# Editing a nanobody against a helix-hairpin-helix protein

The surface this nanobody covers is a mostly helical patch on a helix-hairpin-helix domain-containing protein, where small nonpolar side chains lie among acidic ones. All structures and binding effects here come from computation, not from experiment.

Target: MMWVEFVKSRQGLAYFAGDIVKMDEENAKTLIDEGFVKPSQQPDESDLPIDLPARSALIKEGLISKDAVLAAKEVLTDIKGIGEKTAAEIIEILGK

Starting nanobody: EVQLVESGGGLVQAGGSLRLSCVASGINISSEILAWYRQPPGNERDWVATILRDKARYADSVKGRFTVSRDNAKNTLYLQMNSLEPEDTATYYCWDIRLNIWGQGTLVTVSS

Predicted structure:
């Protein structure tokens, strides 16, 4: 199984350009070869606010939900790019 | 299926030491953010420690007495508990914060 992004529609499939889907590697290879998809990554499924300070750093650590970030509050400053001020902002925003 | 299983609990006298284990299956713990929590009898779960890669943070009540470590070859998280006090009596749980998965717990009883 791998993730792909459609770059154009293909007759007989219900996907459009920009859609990111998970499919079998053999099917993905076929669609890549035919120019319908390109290799991609799992979509950002985070429920973290889009403007949350250091959002991408949290997601890189696998902290993709409000509850996971709050549970990790004691180690936020150990994440690259998150200092004490940013950690406090994150906790204040998510704790509301 | 991801599972965390704690062990190593038991009865120990005040001032004693005990090492808890949390064996993981279905995941590799080396990249996980893992925590120890404890639930004293009749009370809520309290945070004990959290480890991110090679750095651990501890509750004030256990600093200097407890140490978290992991053994990646055994896929096991440890909690070394020294200078135990009766107030450390609790069921101890390990927790994978990313996956929101808890172990079943292991009981530690510290007698005076």
């Amino acid at each position: 199984m791998m993730w792909v992004e459609f770059v154009k529609s293909r007759q007989g499939l219900a996907y459009f350009a920009g859609d990111i889907v998970k499919m079998d590697e053999e099917n993905a290879k076929t669609l890549i070869d035919e120019g319908f998809v390109k290799p991609s990554q799992q979509p950002d499924e985070s429920d973290l606010p889009i403007d949350l300070p250091a959002r991408s750093a949290l997601i890189k650590e696998g902290l993709i939900s409000k509850d996971a970030v709050l549970a990790a509050k004691e180690v936020l400053t150990d994440i690259k790019g998150i200092g004490e001020k940013t950690a406090a902002e994150i906790i204040e925003i998510l704790g509301k | 299926e991801v599972q965390l299983v704690e062990s190593g609990g038991g009865l120990v006298q005040a001032g004693g030491s005990l090492r808890l284990s949390c064996v993981a299956s279905g995941i590799n713990i080396s990249s996980e953010i893992l925590a120890w929590y404890r639930q004293p009898p009749g009370n809520e779960r309290d945070w004990v420690a959290t480890i991110l890669r090679d750095k651990a943070r501890y509750a004030d009540s256990v600093k200097g007495r407890f140490t978290v470590s992991r053994d990646n070859a055994k896929n096991t998280l440890y909690l070394q508990m020294n200078s135990l006090e009766p107030e450390d009596t609790a069921t101890y749980y390990c927790w994978d914060i990313r996956l929101n998965i808890w172990g079943q717990g292991t009981l530690v009883t510290v007698s005076s």

Numbering runs sequentially along each chain, not by an antibody scheme. Every edit is to the binder, and each step is built on and compared with the best design so far, initially the starting nanobody.

Step 1. In CDR2, Ala56 has no steady contact, while Arg57 touches the target's Glu74 and Val75, hydrogen-bonds to Thr77 and forms a salt bridge with Asp78. Does Ala56Ile + Arg57Lys leave binding unchanged? Prediction: no, binding goes down. No reliable pose emerges. Lysine keeps the charge but may not match arginine's reach, though either edit could be responsible.

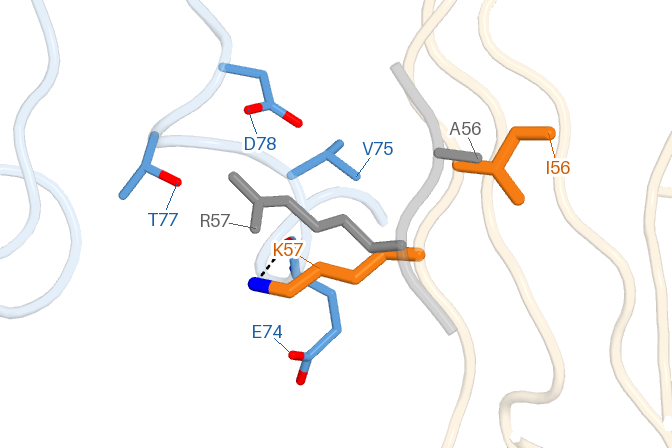
Ala56Ile + Arg57Lys near Glu74, Val75, Thr77 and Asp78, with old side chains gray, new ones orange and target residues blue. In every panel, a dashed line is a polar contact in that particular model; some don't hold up in repeat predictions, and the text doesn't count them.

Step 2. Ile97 in CDR3 rests on the target's Ala68, Ala71 and Ala72. Is Ile97Trp a gain or a loss? Prediction: seemingly a large loss. The binder finds no convincing placement, perhaps because the indole is too bulky for this alanine patch.

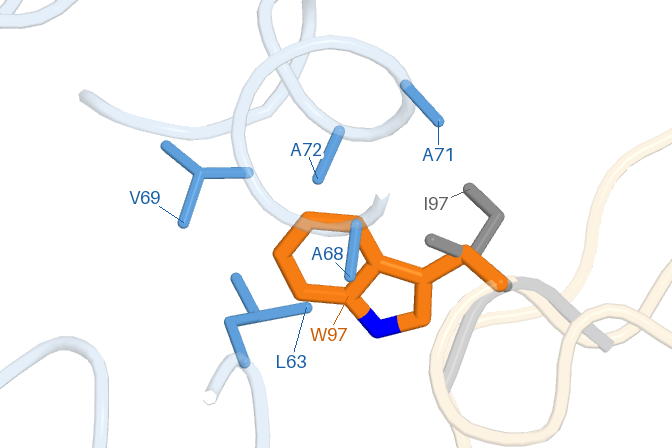
Ile97Trp laid onto the earlier pose, near the target's Ala68, Ala71 and Ala72.

Step 3. Arg98 in CDR3 lies against the target's Gly62. Does Arg98Lys strengthen binding? Prediction: yes, it does. Lysine keeps that contact and adds a hydrogen bond to the backbone of target Glu61, which its slimmer tip may reach more easily. The edit is carried forward.

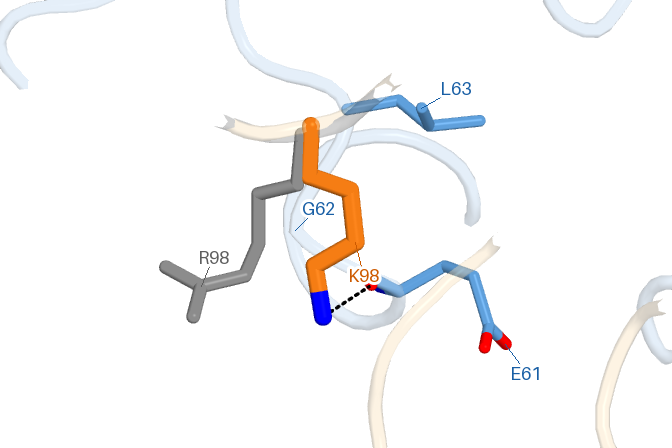
Arg98Lys beside the target's Glu61, Gly62 and Leu63.

Step 4. Glu32 in CDR1 makes no lasting contact. Does Glu32Asn leave binding as it is? Prediction: no, binding drops. Asparagine also stays clear of the target, and binder Arg57 gains a hydrogen bond to the backbone of target Glu74. The contacts do not explain the drop.

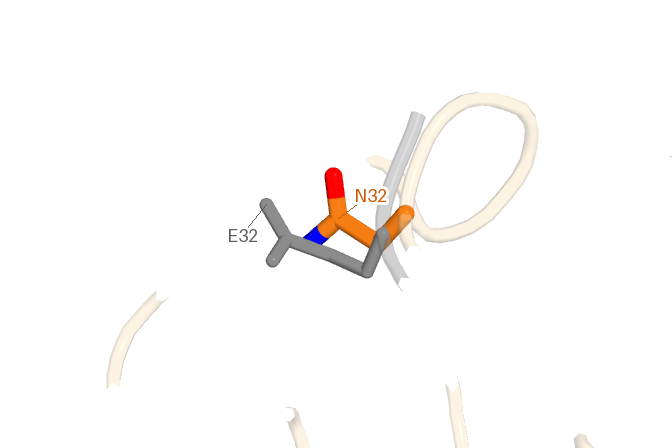
Glu32Asn, with no target residue close enough to draw.

Step 5. Like Glu32, neighboring Ser31 has no steady partner. Is Ser31Asn + Glu32Asn a gain or a loss? Prediction: seemingly a heavy loss. The pose shifts, with Asn31 touching the target's Met1 and hydrogen-bonding to Asp24, and Asn32 grazing Asn27. Binder Val2 and Asn28 also gain contacts, but Ile97 leaves target Ala68 and Lys98 leaves Gly62, which may outweigh those additions.

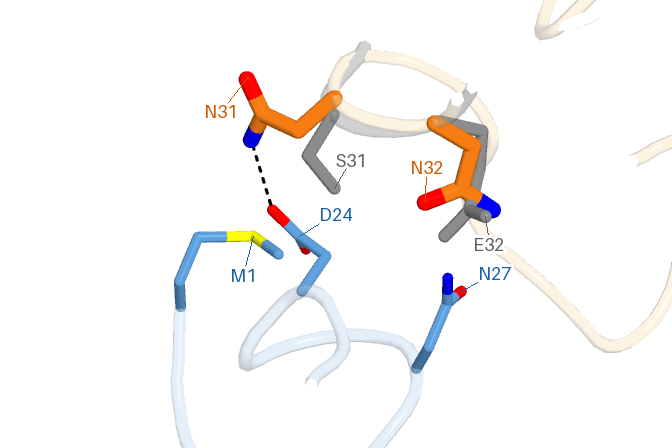
Ser31Asn + Glu32Asn near the target's Met1, Asp24 and Asn27, with the old binder laid onto the new pose.

Step 6. Ser31 is still free of steady contacts. Does Ser31Asn alone strengthen binding? Prediction: no, binding stays about the same. Asparagine finds no partner either, so the previous loss seems to need both edits. Serine stays.

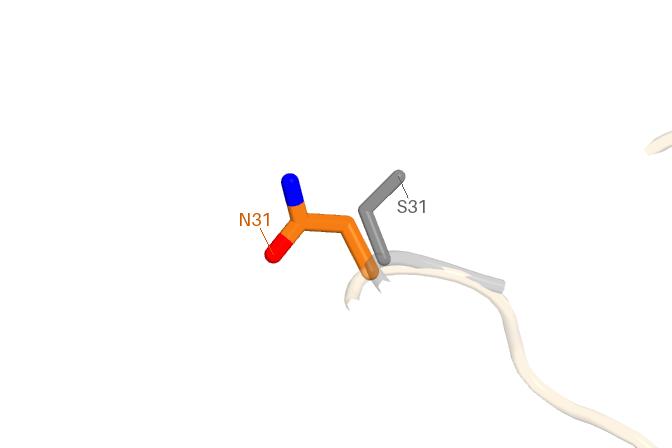
Ser31Asn, with no target residue near enough to show.

Step 7. Lys98 touches the target's Gly62 and hydrogen-bonds to the Glu61 backbone. Does Lys98Tyr leave binding unchanged? Prediction: no, binding falls sharply. Tyrosine keeps both interactions and adds others with the target's Met1, Tyr15, Glu61 and Leu63. However, the pose moves, separating binder Ile33 from Leu63 and Ile97 from Ala68. Accommodating the ring probably disturbs more useful packing.

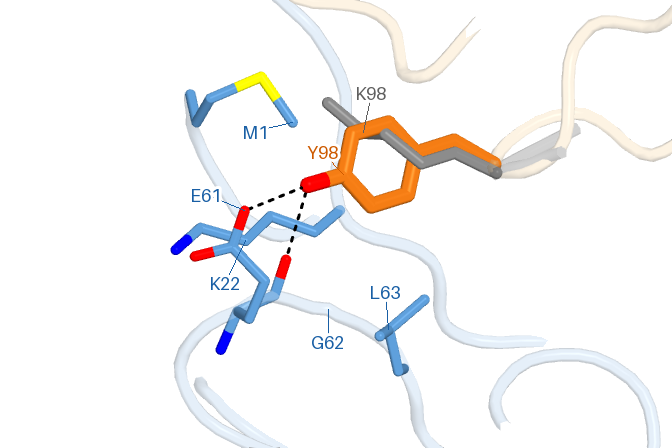
Lys98Tyr near the target's Met1, Glu61, Gly62 and Leu63, with the old binder laid onto the new pose.

Step 8. Ile97 covers the target's three alanines. Is Ile97Ala a gain or a loss? Prediction: seemingly a major loss, with no dependable pose. A methyl group probably leaves the patch unfilled. Together with the tryptophan result, this suggests a need for a medium-sized nonpolar side chain.

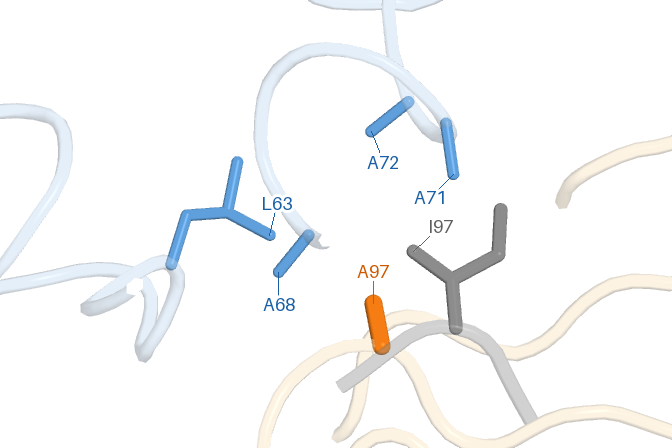
Ile97Ala facing the target's Leu63, Ala68, Ala71 and Ala72.

Step 9. Ile33 in CDR1 leans on the target's Leu63, while Arg57 touches Glu74 and Val75 and pairs with Asp78. Does Ile33Ser + Arg57Tyr strengthen binding? Prediction: no, binding gets much weaker, and the placement is uncertain. The pair removes both a nonpolar side chain and a positive charge, and either could matter.

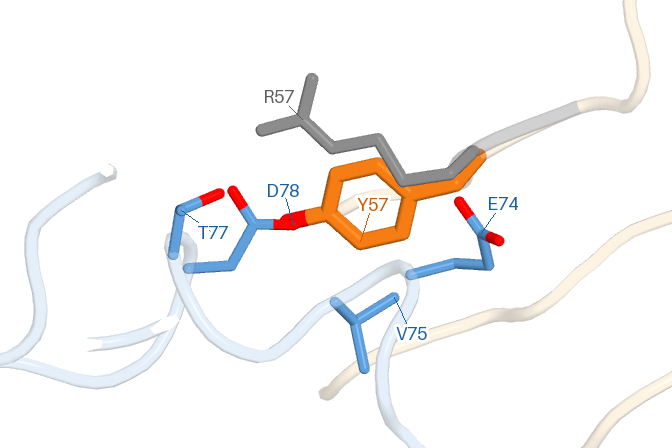
Arg57Tyr laid onto the earlier pose, near the target's Glu74, Val75, Thr77 and Asp78.

Step 10. Glu32 lacks a steady partner, and Lys98 meets the target's Gly62 and the Glu61 backbone. Does Glu32Asn + Lys98Asn leave binding unchanged? Prediction: no, binding rises substantially. Asn98 keeps the hydrogen bond, and Asn32 brushes the target's Met1, Asp24 and Asn27. The binder's N-terminus also engages: Glu1 touches target Gln11, while Val2 meets Gly12 and forms a backbone-to-backbone hydrogen bond with Gln11. Shorter, neutral side chains may let the binder settle closer. Glu32Asn alone was unfavorable and Lys98Asn is untested alone, so the credit goes to the pair. Both are carried forward.

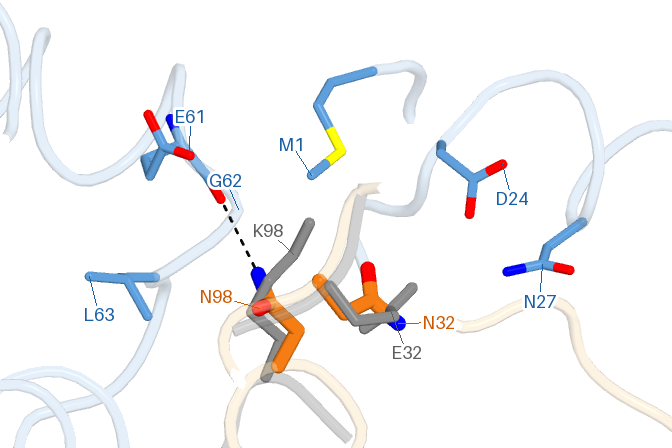
Glu32Asn + Lys98Asn near the target's Met1, Asp24, Asn27, Glu61 and Gly62, with the old binder laid onto the new pose.

Step 11. Ile33 touches the target's Leu63, and Leu52 in CDR2 covers Val75 and Ile79. Is Ile33Arg + Leu52Val a gain or a loss? Prediction: seemingly a large loss, without a trustworthy pose. A charge against leucine or a shortened reach at position 52 could each spoil the nonpolar fit.

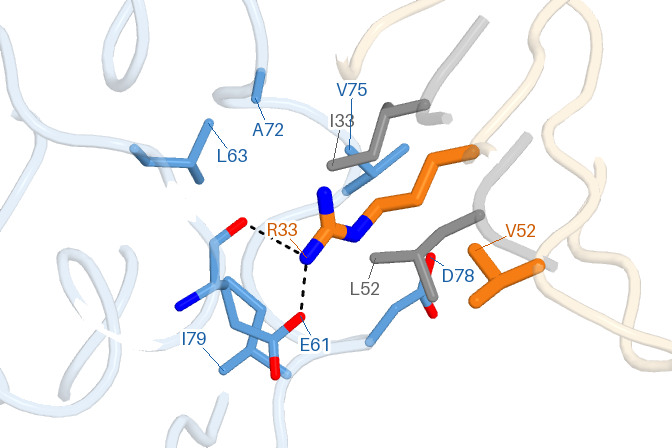
Ile33Arg + Leu52Val near the target's Leu63, Val75 and Ile79.

Step 12. Leu99 in CDR3 only skims the target's Tyr15 and Met23. Does Leu99Met strengthen binding? Prediction: no, there is little change. Methionine settles against the target's Leu13 and Met23, so either nonpolar side chain seems acceptable. Leucine stays.

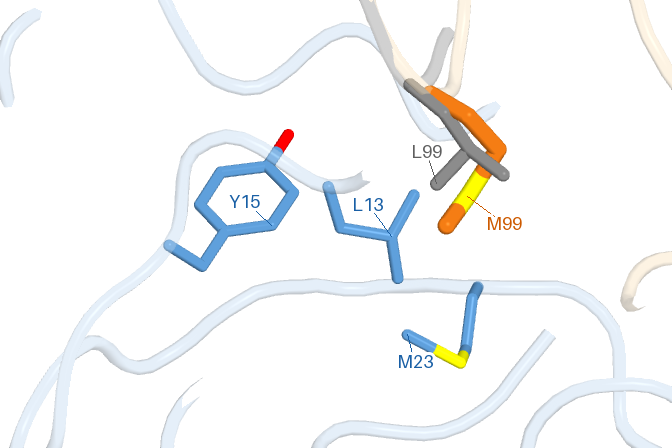
Leu99Met beside the target's Leu13, Tyr15 and Met23.

Step 13. Ser31 now touches the target's Asp24, and Ile33 remains on Leu63. Does Ser31Asp + Ile33Phe leave binding as it is? Prediction: no, it drops steeply, and no clear pose forms. Aspartate may repel Asp24, or the ring may crowd Leu63.

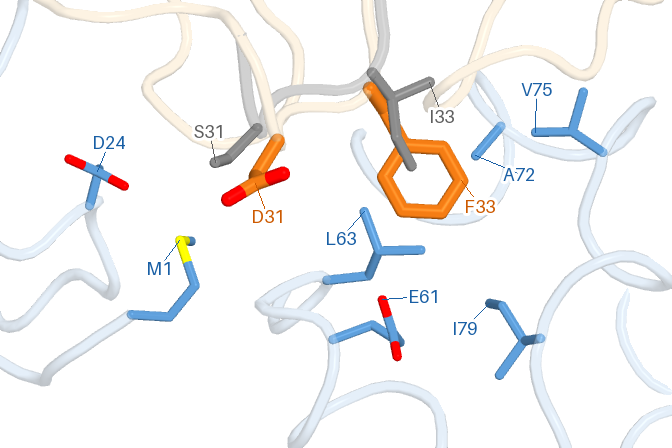
Ser31Asp + Ile33Phe near the target's Asp24 and Leu63.

Step 14. Gly26 in CDR1 grazes the target's Arg10. Is Gly26Thr a gain or a loss? Prediction: seemingly a severe loss. Threonine brushes the target's Asn27 and Thr30. Binder Asn28 and Arg57 gain hydrogen bonds, but the N-terminus loses its hold on target Gln11 and Gly12. Glycine may permit a loop shape that supports those contacts.

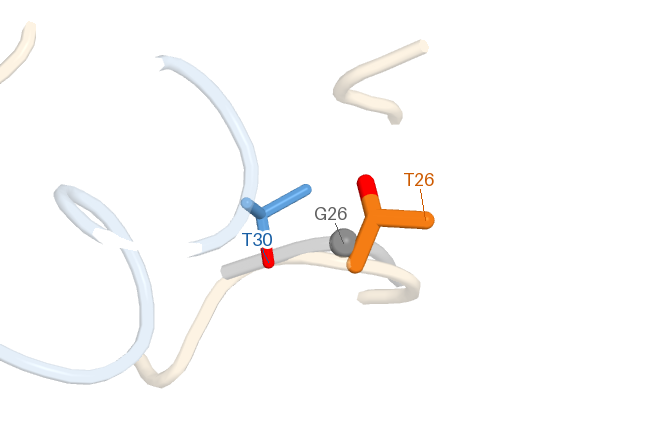
Gly26Thr near the target's Thr30, with the old binder laid onto the new pose.

Step 15. Ile27 in CDR1 touches the target's Asn27, and Thr50 in CDR2 rests on Val75. Does Ile27Val + Thr50Asp strengthen binding? Prediction: no, it gets far weaker, with no reliable placement. Burying a carboxylate against valine is a plausible cause, though the shorter residue 27 may contribute.

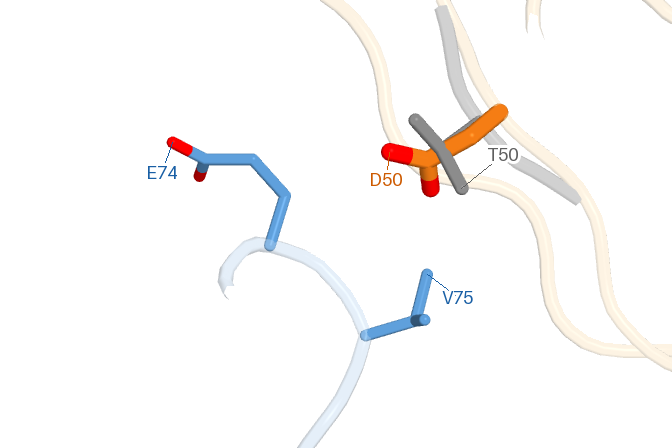
Thr50Asp laid onto the earlier pose, near the target's Glu74 and Val75.

Step 16. Asn28 in CDR1 touches the target's Glu26 and hydrogen-bonds through its own backbone to Asn27, while Leu52 covers Val75 and Ile79. Does Asn28His + Leu52Gln leave binding unchanged? Prediction: no, it falls a long way, and the pose is unresolved. Polar glutamine may suit leucine's greasy partners poorly, but the two effects cannot be separated.

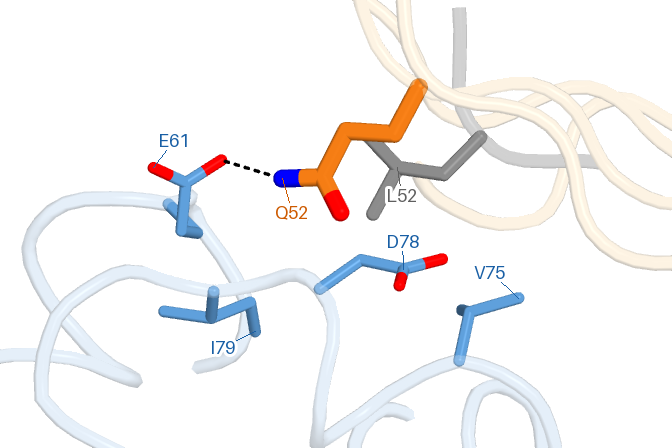
Leu52Gln near the target's Val75, Asp78 and Ile79.

Step 17. Asn28 still meets the target's Glu26 and Asn27. Is Asn28Lys a gain or a loss? Prediction: seemingly a gain. The contacts are unchanged and no salt bridge appears, but a positive charge near acidic Glu26 may help. The edit is carried forward.

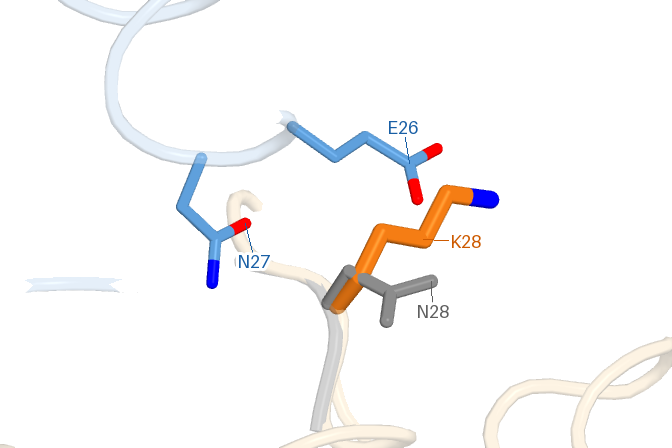
Asn28Lys beside the target's Glu26 and Asn27.

Step 18. Lys28 lies against the target's Glu26 with a backbone hydrogen bond to Asn27, while Ile29 has no steady contact. Does Lys28Ser + Ile29Leu strengthen binding? Prediction: no, binding gets much weaker. Serine keeps the hydrogen bond but loses Glu26, and leucine finds no partner. The lost packing and charge may be the cause, or Leu29 may reshape the loop.

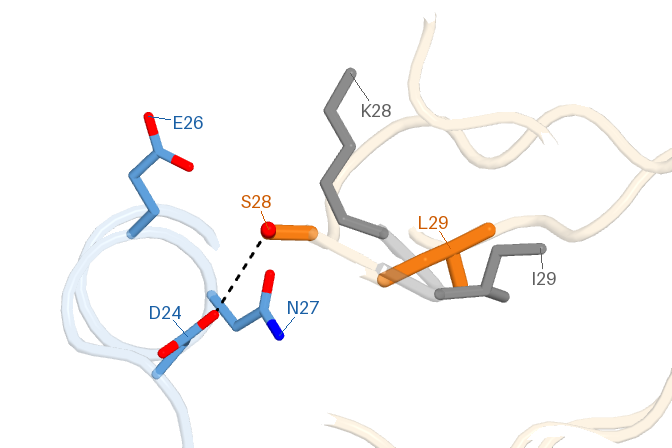
Lys28Ser + Ile29Leu near the target's Asp24, Glu26 and Asn27.

The best design overall comes from step 17 and carries Asn28Lys + Glu32Asn + Arg98Asn. It has a confidently modelled interface and is predicted to bind far better than the start.

Final nanobody: EVQLVESGGGLVQAGGSLRLSCVASGIKISSNILAWYRQPPGNERDWVATILRDKARYADSVKGRFTVSRDNAKNTLYLQMNSLEPEDTATYYCWDINLNIWGQGTLVTVSS

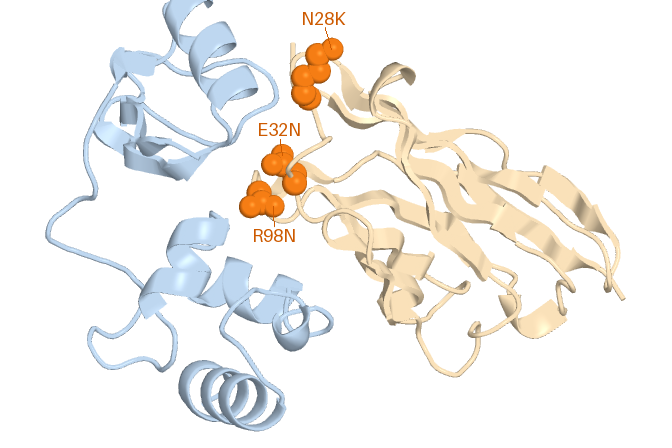
The final complex, with the target pale blue, the binder pale orange and side chains that differ from the start as orange spheres.

So what does this target want? The predictions favor medium-sized nonpolar side chains at the center: binder Ile97 on the target's Ala68, Ala71 and Ala72, Ile33 on Leu63, and Leu52, alongside Thr50, on Val75. Only position 97 is tested alone, so the case for the others is less direct. The framework's Trp47 and CDR3's Trp95 add packing but are never varied.

Around that center, the favored design sets positive charges by the target's acids: binder Lys28 at Glu26, Arg53 at Glu61, and Lys55 and Arg57 at Asp78. The predictions also favor compact, neutral asparagines at 32 and 98 together, the latter bonding to the Glu61 backbone, and glycine at 26, which seems to keep the N-terminus on target Gln11 and Gly12. Position 99 accepts leucine or methionine.

They argue against large rings at 97 or 98, alanine at 97 and, more tentatively, polar or charged replacements in the nonpolar center or an acid facing Asp24. They also caution against new contacts that come at the cost of the central packing.